Client: What surface does the binder cover on this target, a DUF4442 domain-containing protein from Flavobacteriales?

The target sequence is MNAQQFRKILFFKIPIAWIAGLRLKSFSNQKCEIKVKLSKFSQNPFRSMFWAVQGMAAEFTTGFMCMDQVQKSGEKISMLVLEQNGKFTKKAVGRITFVCDEGDKIKDVIQKAIDTKEGQTLKLTSRGYDESGDMVSEFWFLWTFKVKSKS

The starting binder, a 91-residue minibinder, is SEEEEEEGREVYEYLMEPLRFQREVLREGLREGSPEPREFYDRVRAHLAFSRGVLAQAPYLTPERRAEVERLIAEVQRLLDEYYERYVRGQ

A model of the two together, with the target as the first chain:
Amino acid sequence: MNAQQFRKILFFKIPIAWIAGLRLKSFSNQKCEIKVKLSKFSQNPFRSMFWAVQGMAAEFTTGFMCMDQVQKSGEKISMLVLEQNGKFTKKAVGRITFVCDEGDKIKDVIQKAIDTKEGQTLKLTSRGYDESGDMVSEFWFLWTFKVKSKS
Amino acid sequence: SEEEEEEGREVYEYLMEPLRFQREVLREGLREGSPEPREFYDRVRAHLAFSRGVLAQAPYLTPERRAEVERLIAEVQRLLDEYYERYVRGQ
């Protein structure tokens, strides 16, 4: 998936993320980076990035890698976040880059869901960094995967 | 004031980049069509309507910047109307 494809997905399927200004920085099987700038559309009343915009960008670094692997599997697999957690360590201003580098874990979990026909879970962590290189937030998402019973 | 100029420049940038993207999307849609032409049309129309709403509330745009935004909106609207005629009318 490239940056243009990412922008079209947001534009047509997730317009709130489009309005918030999420952009793909890099995408591979192992790693996803999504950047977002503080703007009039992403700020909270205290002139820093709204926590939900941070959470959305973080979730997408995990979710788009999962979606890519589900699509590559050729199987109809449902994906949902069961649980999440967020920790905020610095005021988020300027451009924030969210990174998930745990992509290697995804393929095996999806194959296990296919083989067993049972729900599988995978916890993925994403971290947001400002332009100084400081972490501003850290999220984890507990993803679930299950082959749809009606093929 | 300096704050007014900054705010005007920020809203100008928030209008121009998304409108250029809408133009690109419509140019591609006109060339290639879409699997769901009415959905394509409705989505782009909704984005253009949002851009118009931003412009209507935009403070401190210079006359030059306002005219530039309005010209791009008009171009996007023309492409959207053309898409409707080519792919959506009559289904």

Consultant: Two binder helices cover a hydrophobic patch, the target's F11, F12, P15, W18, I19 and F41, bordered by its basic R7, K8, R23, K37 and K40. All structures and binding changes here are computed, not measured. Each candidate mutates the template, meaning the best binder so far.

Client: My colleague thinks E28->R with R43->Q binds worse than the template. Does it?

Consultant: Yes, far worse by prediction. In the template, E28 pairs with the target's K8, and R43 rests against its F11, F12 and P15. The candidate has no reliable placement, so charge repulsion at 28 is only an inference.

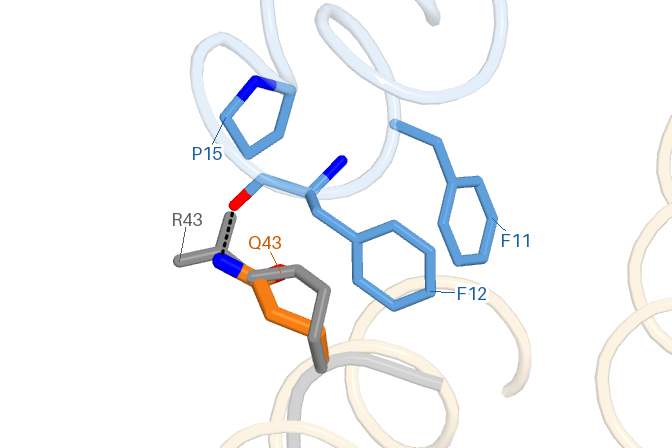
R43->Q beside target F11, F12 and P15, with the old side chain gray, the new orange and target residues blue. The close-ups each come from a single predicted structure, whose polar contacts are dashed; the description keeps to bonds found in a majority of the models.

Client: True or false: H47->I with F50->Y weakens binding.

Consultant: True, the predicted loss is large, leaving the binding mode uncertain. H47 hydrogen-bonds to the target's F11 backbone, which isoleucine's side chain cannot do. Tyrosine adds a hydroxyl where F50 meets the target's I19 and F41.

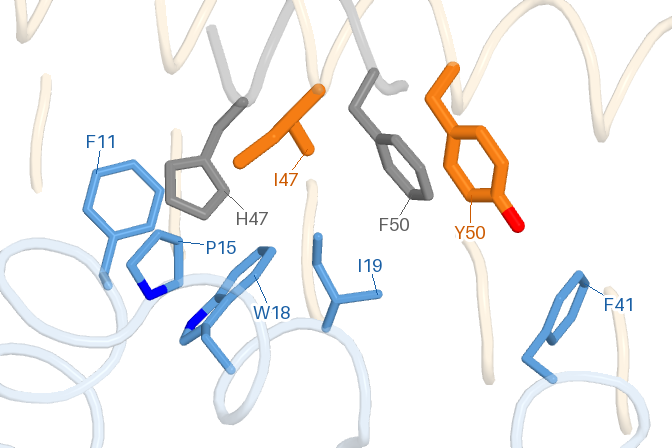
H47->I and F50->Y with target F11, P15, W18, I19 and F41.

Client: Are E17->V, F21->Y and F50->M together a gain or a loss?

Consultant: Seemingly a large loss, with no dependable modelled complex. Valine cannot keep E17's salt bridges to the target's R7 and R23. F21, nestled among target R7, K8, F11 and W18, turns more polar, while position 50 loses its ring.

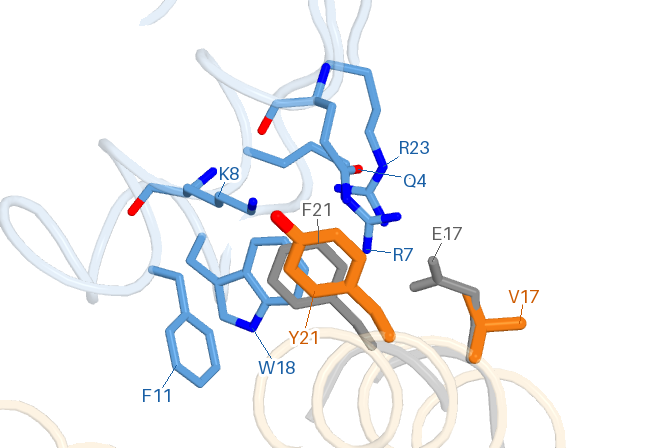
F21->Y and E17->V, overlaid on the template's pose, with target Q4, R7, K8, F11, W18 and R23.

Client: Is my colleague right that Y14->F, F21->L and E28->D weaken it?

Consultant: Yes, greatly, in the prediction, and the docking becomes uncertain. Y14, lying against target S39, K40 and F41, loses its hydroxyl, while 21 and 28 shrink. Even conservative mutations may spoil the fit when combined.

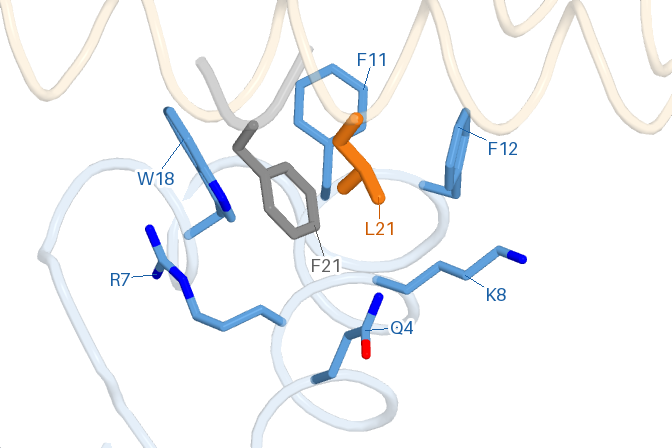
F21->L with target Q4, R7, K8, F11, F12 and W18.

Client: True or false: E17->K with F50->L is weaker.

Consultant: True, it is predicted far weaker, without a trustworthy placement. Lysine would face the two target arginines that E17 attracts, and leucine may cover the target's I19 and F41 less fully.

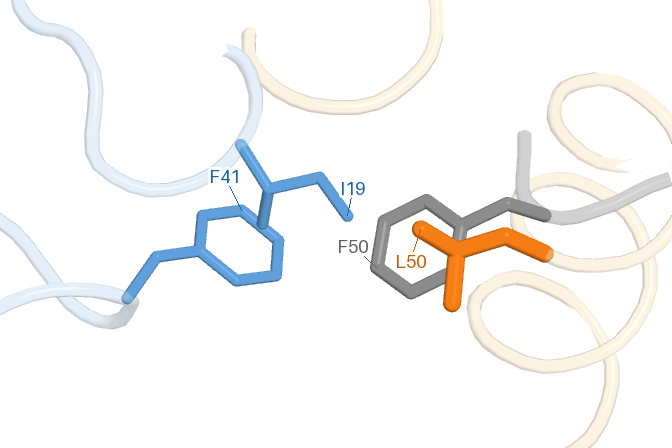
F50->L with target I19 and F41.

Client: Does F21->G with V25->I help or hurt?

Consultant: It is predicted to hurt badly, giving no credible pose. Glycine removes a central ring and tends to destabilize helices. Isoleucine adds bulk where V25 touches the target's F12.

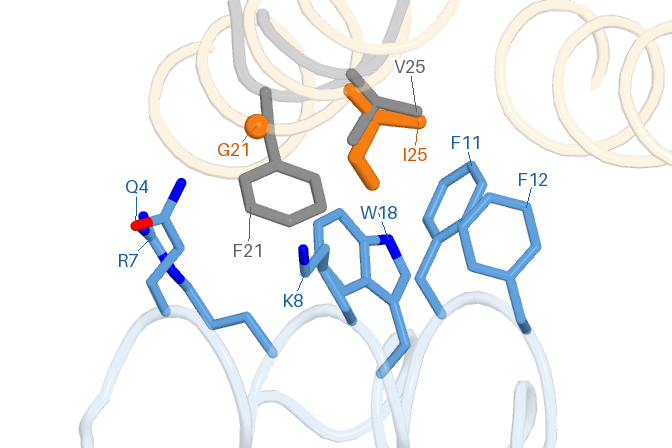
F21->G and V25->I with target Q4, R7, K8, F11, F12 and W18.

Client: My colleague expects Y14->V with R43->H to bind worse. Agreed?

Consultant: Yes, predicted binding falls. V14 keeps only the target's F41, though binder V11 now reaches target K40. H43 gives up target P15 but hydrogen-bonds to the F11 backbone. Reduced coverage at 14 may contribute.

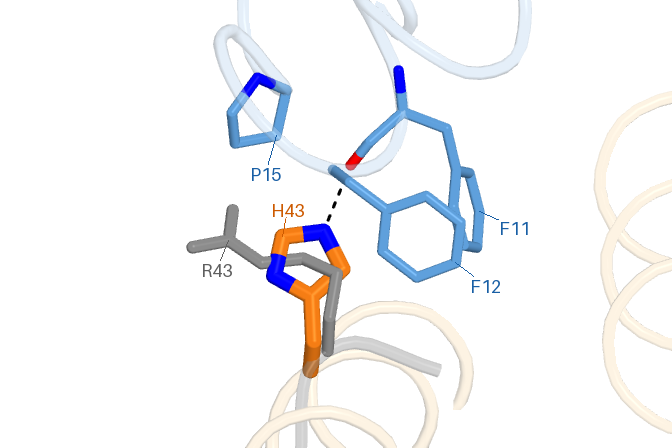
R43->H with target F11, F12 and P15.

Client: True or false: E17->W with F21->Q lowers affinity.

Consultant: True, predicted affinity drops steeply, and no arrangement is convincing. Tryptophan cannot form E17's salt bridges, and polar glutamine probably suits the target's F11 and W18 poorly.

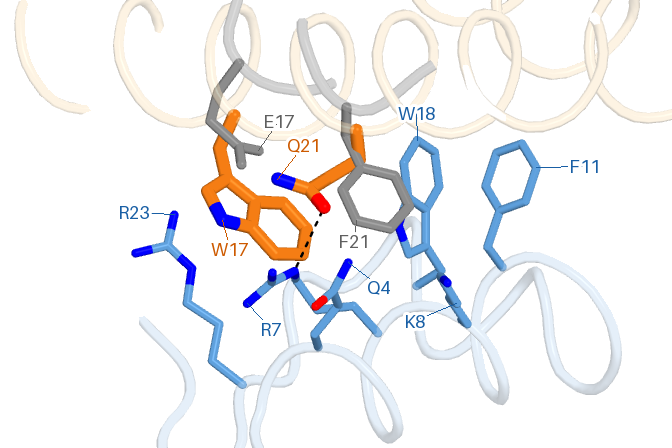
F21->Q and E17->W with target Q4, R7, K8, F11, W18 and R23.

Client: Is Y14->F with H47->L a gain or a loss?

Consultant: A large predicted loss, with the placement unresolved. Both side chains lose their hydrogen-bonding ability, so hydrophobicity alone seems insufficient, though neither mutation is isolated.

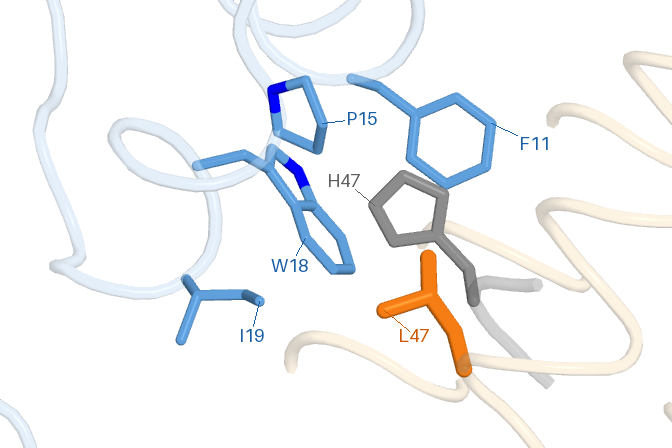
H47->L with target F11, P15, W18 and I19.

Client: My colleague suspects D42->E, S51->D and Q57->E weaken binding. Do they?

Consultant: No, predicted binding strengthens, and this becomes the template. None of the three steadily touches the target, before or after. Binder Y14 leaves target S39 and hydrogen-bonds to the I19 backbone. Added negative charge may suit this basic surface, but direct contacts at the mutated sites cannot explain the gain.

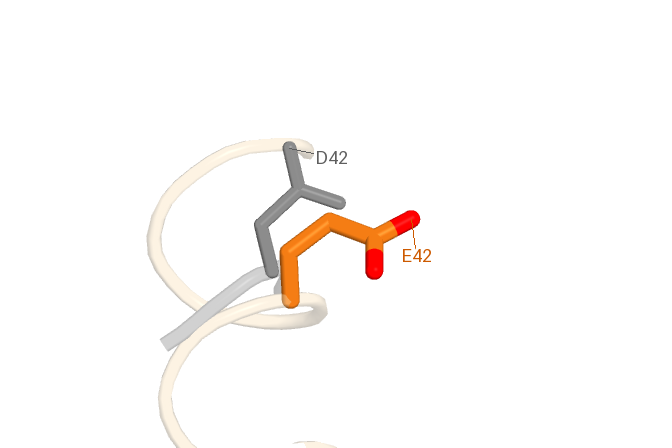
D42->E, with no target residue near enough to draw.

Client: True or false: V11->D with F40->Y weakens the new template.

Consultant: False, it is predicted stronger, and both mutations carry forward. V11 has no steady contact, whereas D11 forms a salt bridge with the target's K40. Y40 leans on target F12 just as F40 does. The new charge pair is a plausible cause, though not isolated.

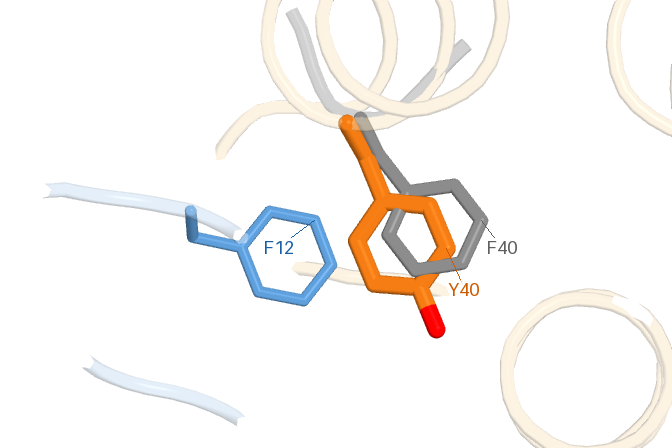
F40->Y with target F12.

Client: Where does E28->R with E57->Q leave binding?

Consultant: Far lower, by prediction. R28 replaces the salt bridge to target K8 with a like-charge encounter, while position 57 only grazes target K40 either way. The binder shifts, losing R43's hydrogen bond to the target's F12 backbone, H47's to its F11 backbone, and H47's contact with its P15. Repulsion probably contributes.

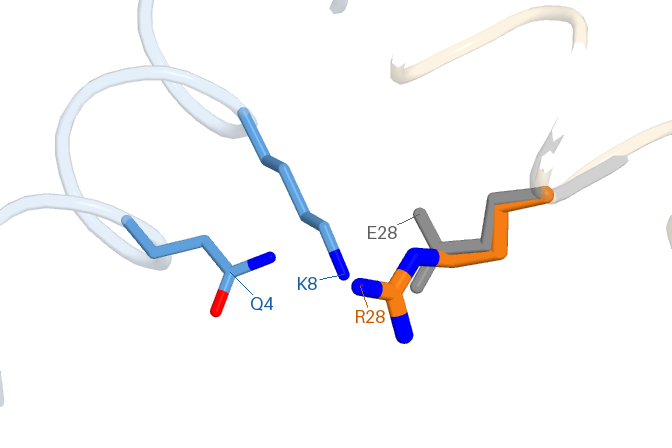
E28->R with target Q4 and K8.

Client: My colleague doubts E17->W with H47->V matches the template. Rightly?

Consultant: Yes, it is modelled as much weaker. W17 lies against target R7 and R23 without salt bridges. V47 touches only target F11, losing the hydrogen bond, P15 and W18. Binder R43 moves its hydrogen bond from the target's F12 backbone to F11, apparently without compensating.

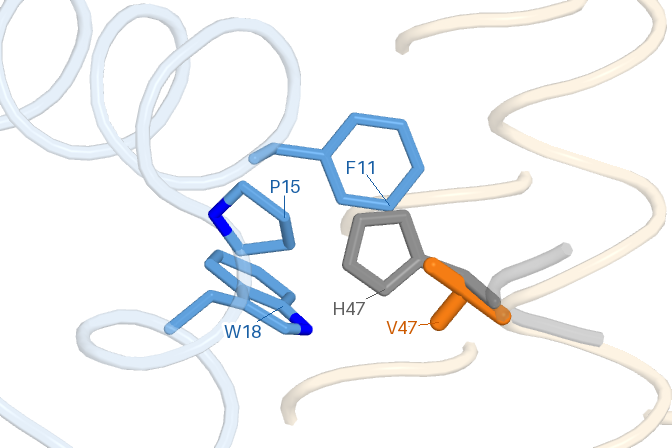
H47->V with target F11, P15 and W18.

Client: True or false: E6->R with R43->K weakens binding.

Consultant: False, predicted binding improves, making this the template. Position 6 has no steady contact either way. K43 keeps the packing and backbone hydrogen bond with target F12 but leaves F11. Binder V44 gains contact with F12, and E57 forms a backbone hydrogen bond with target K40. Slimmer lysine may let the helix settle better.

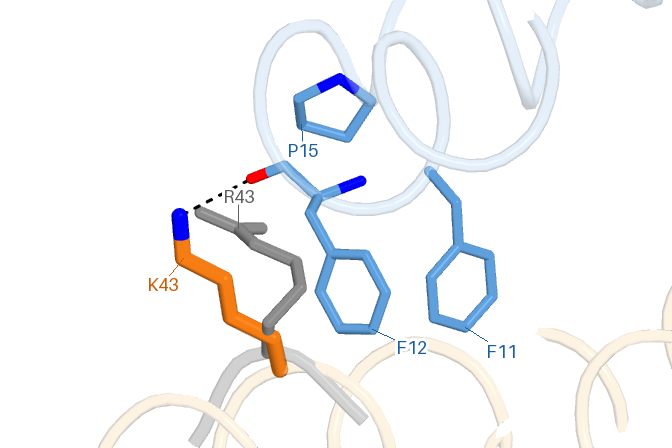
R43->K with target F11, F12 and P15.

Client: Is E7->A with E57->D a gain or a loss?

Consultant: Seemingly neither; predicted binding is comparable, so the template stays. A7 loses E7's packing and salt bridge with target K40, while D57 keeps the backbone hydrogen bond and adds its own K40 salt bridge. The two may cancel.

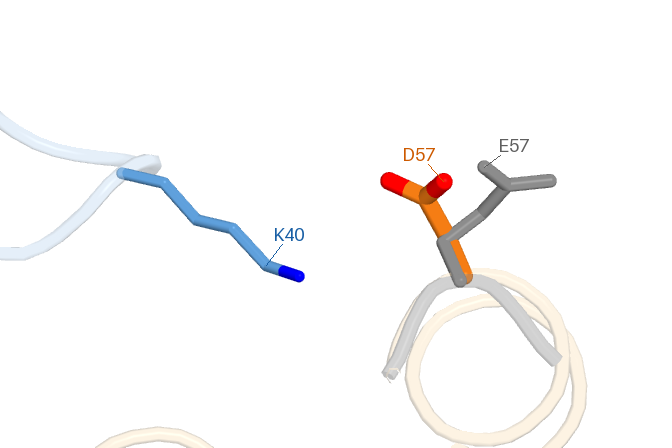
E57->D with target K40.

Client: My colleague says E7->R with H47->Q binds worse. Is that so?

Consultant: Yes, it is predicted weaker. Binder R7 abandons target K40 and approaches the like-charged target R47. Binder Q47 touches only target F11, without histidine's hydrogen bond, and V44 loses target F12. Polarity alone seems not to replace histidine.

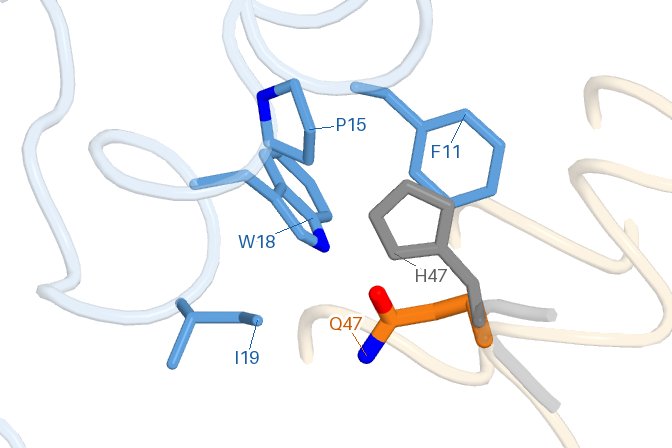
H47->Q with target F11, P15, W18 and I19.

Client: Which design is best overall?

Consultant: The template carrying E6->R, V11->D, F40->Y, D42->E, R43->K, S51->D and Q57->E. Its modelled interface is confident, and its predicted binding far exceeds the starting binder's.

Its sequence is SEEEEREGREDYEYLMEPLRFQREVLREGLREGSPEPREYYEKVRAHLAFDRGVLAEAPYLTPERRAEVERLIAEVQRLLDEYYERYVRGQ

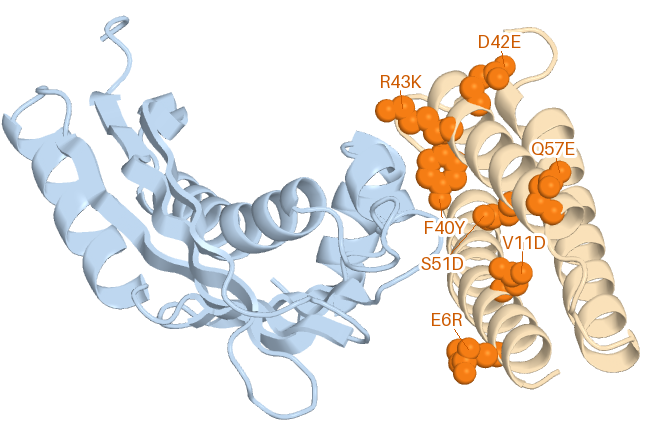
The final complex, target pale blue and binder pale orange, with side chains that differ from the start as orange spheres.

Client: What does this target want from a binder?

Consultant: The predictions favor a hydrophobic center with an acidic rim. Binder F21 covers target F11 and W18, helped by P18 and Q22. Binder V25, V44 and an aromatic at 40 surround target F12, while F50 and V54 meet target F41. Binder Y14, K43 and H47 combine packing with hydrogen bonds to the target's backbone at I19, F12 and F11, respectively.

Around these, binder E7 and D11 pair with target K40, E13 with K37, E17 with R23, and E28 with K8. The predictions disfavor positive charge at binder 7, 17 or 28, and replacing Y14, E17, F21, H47 or F50. Since every candidate combines mutations, each single-position preference remains an inference.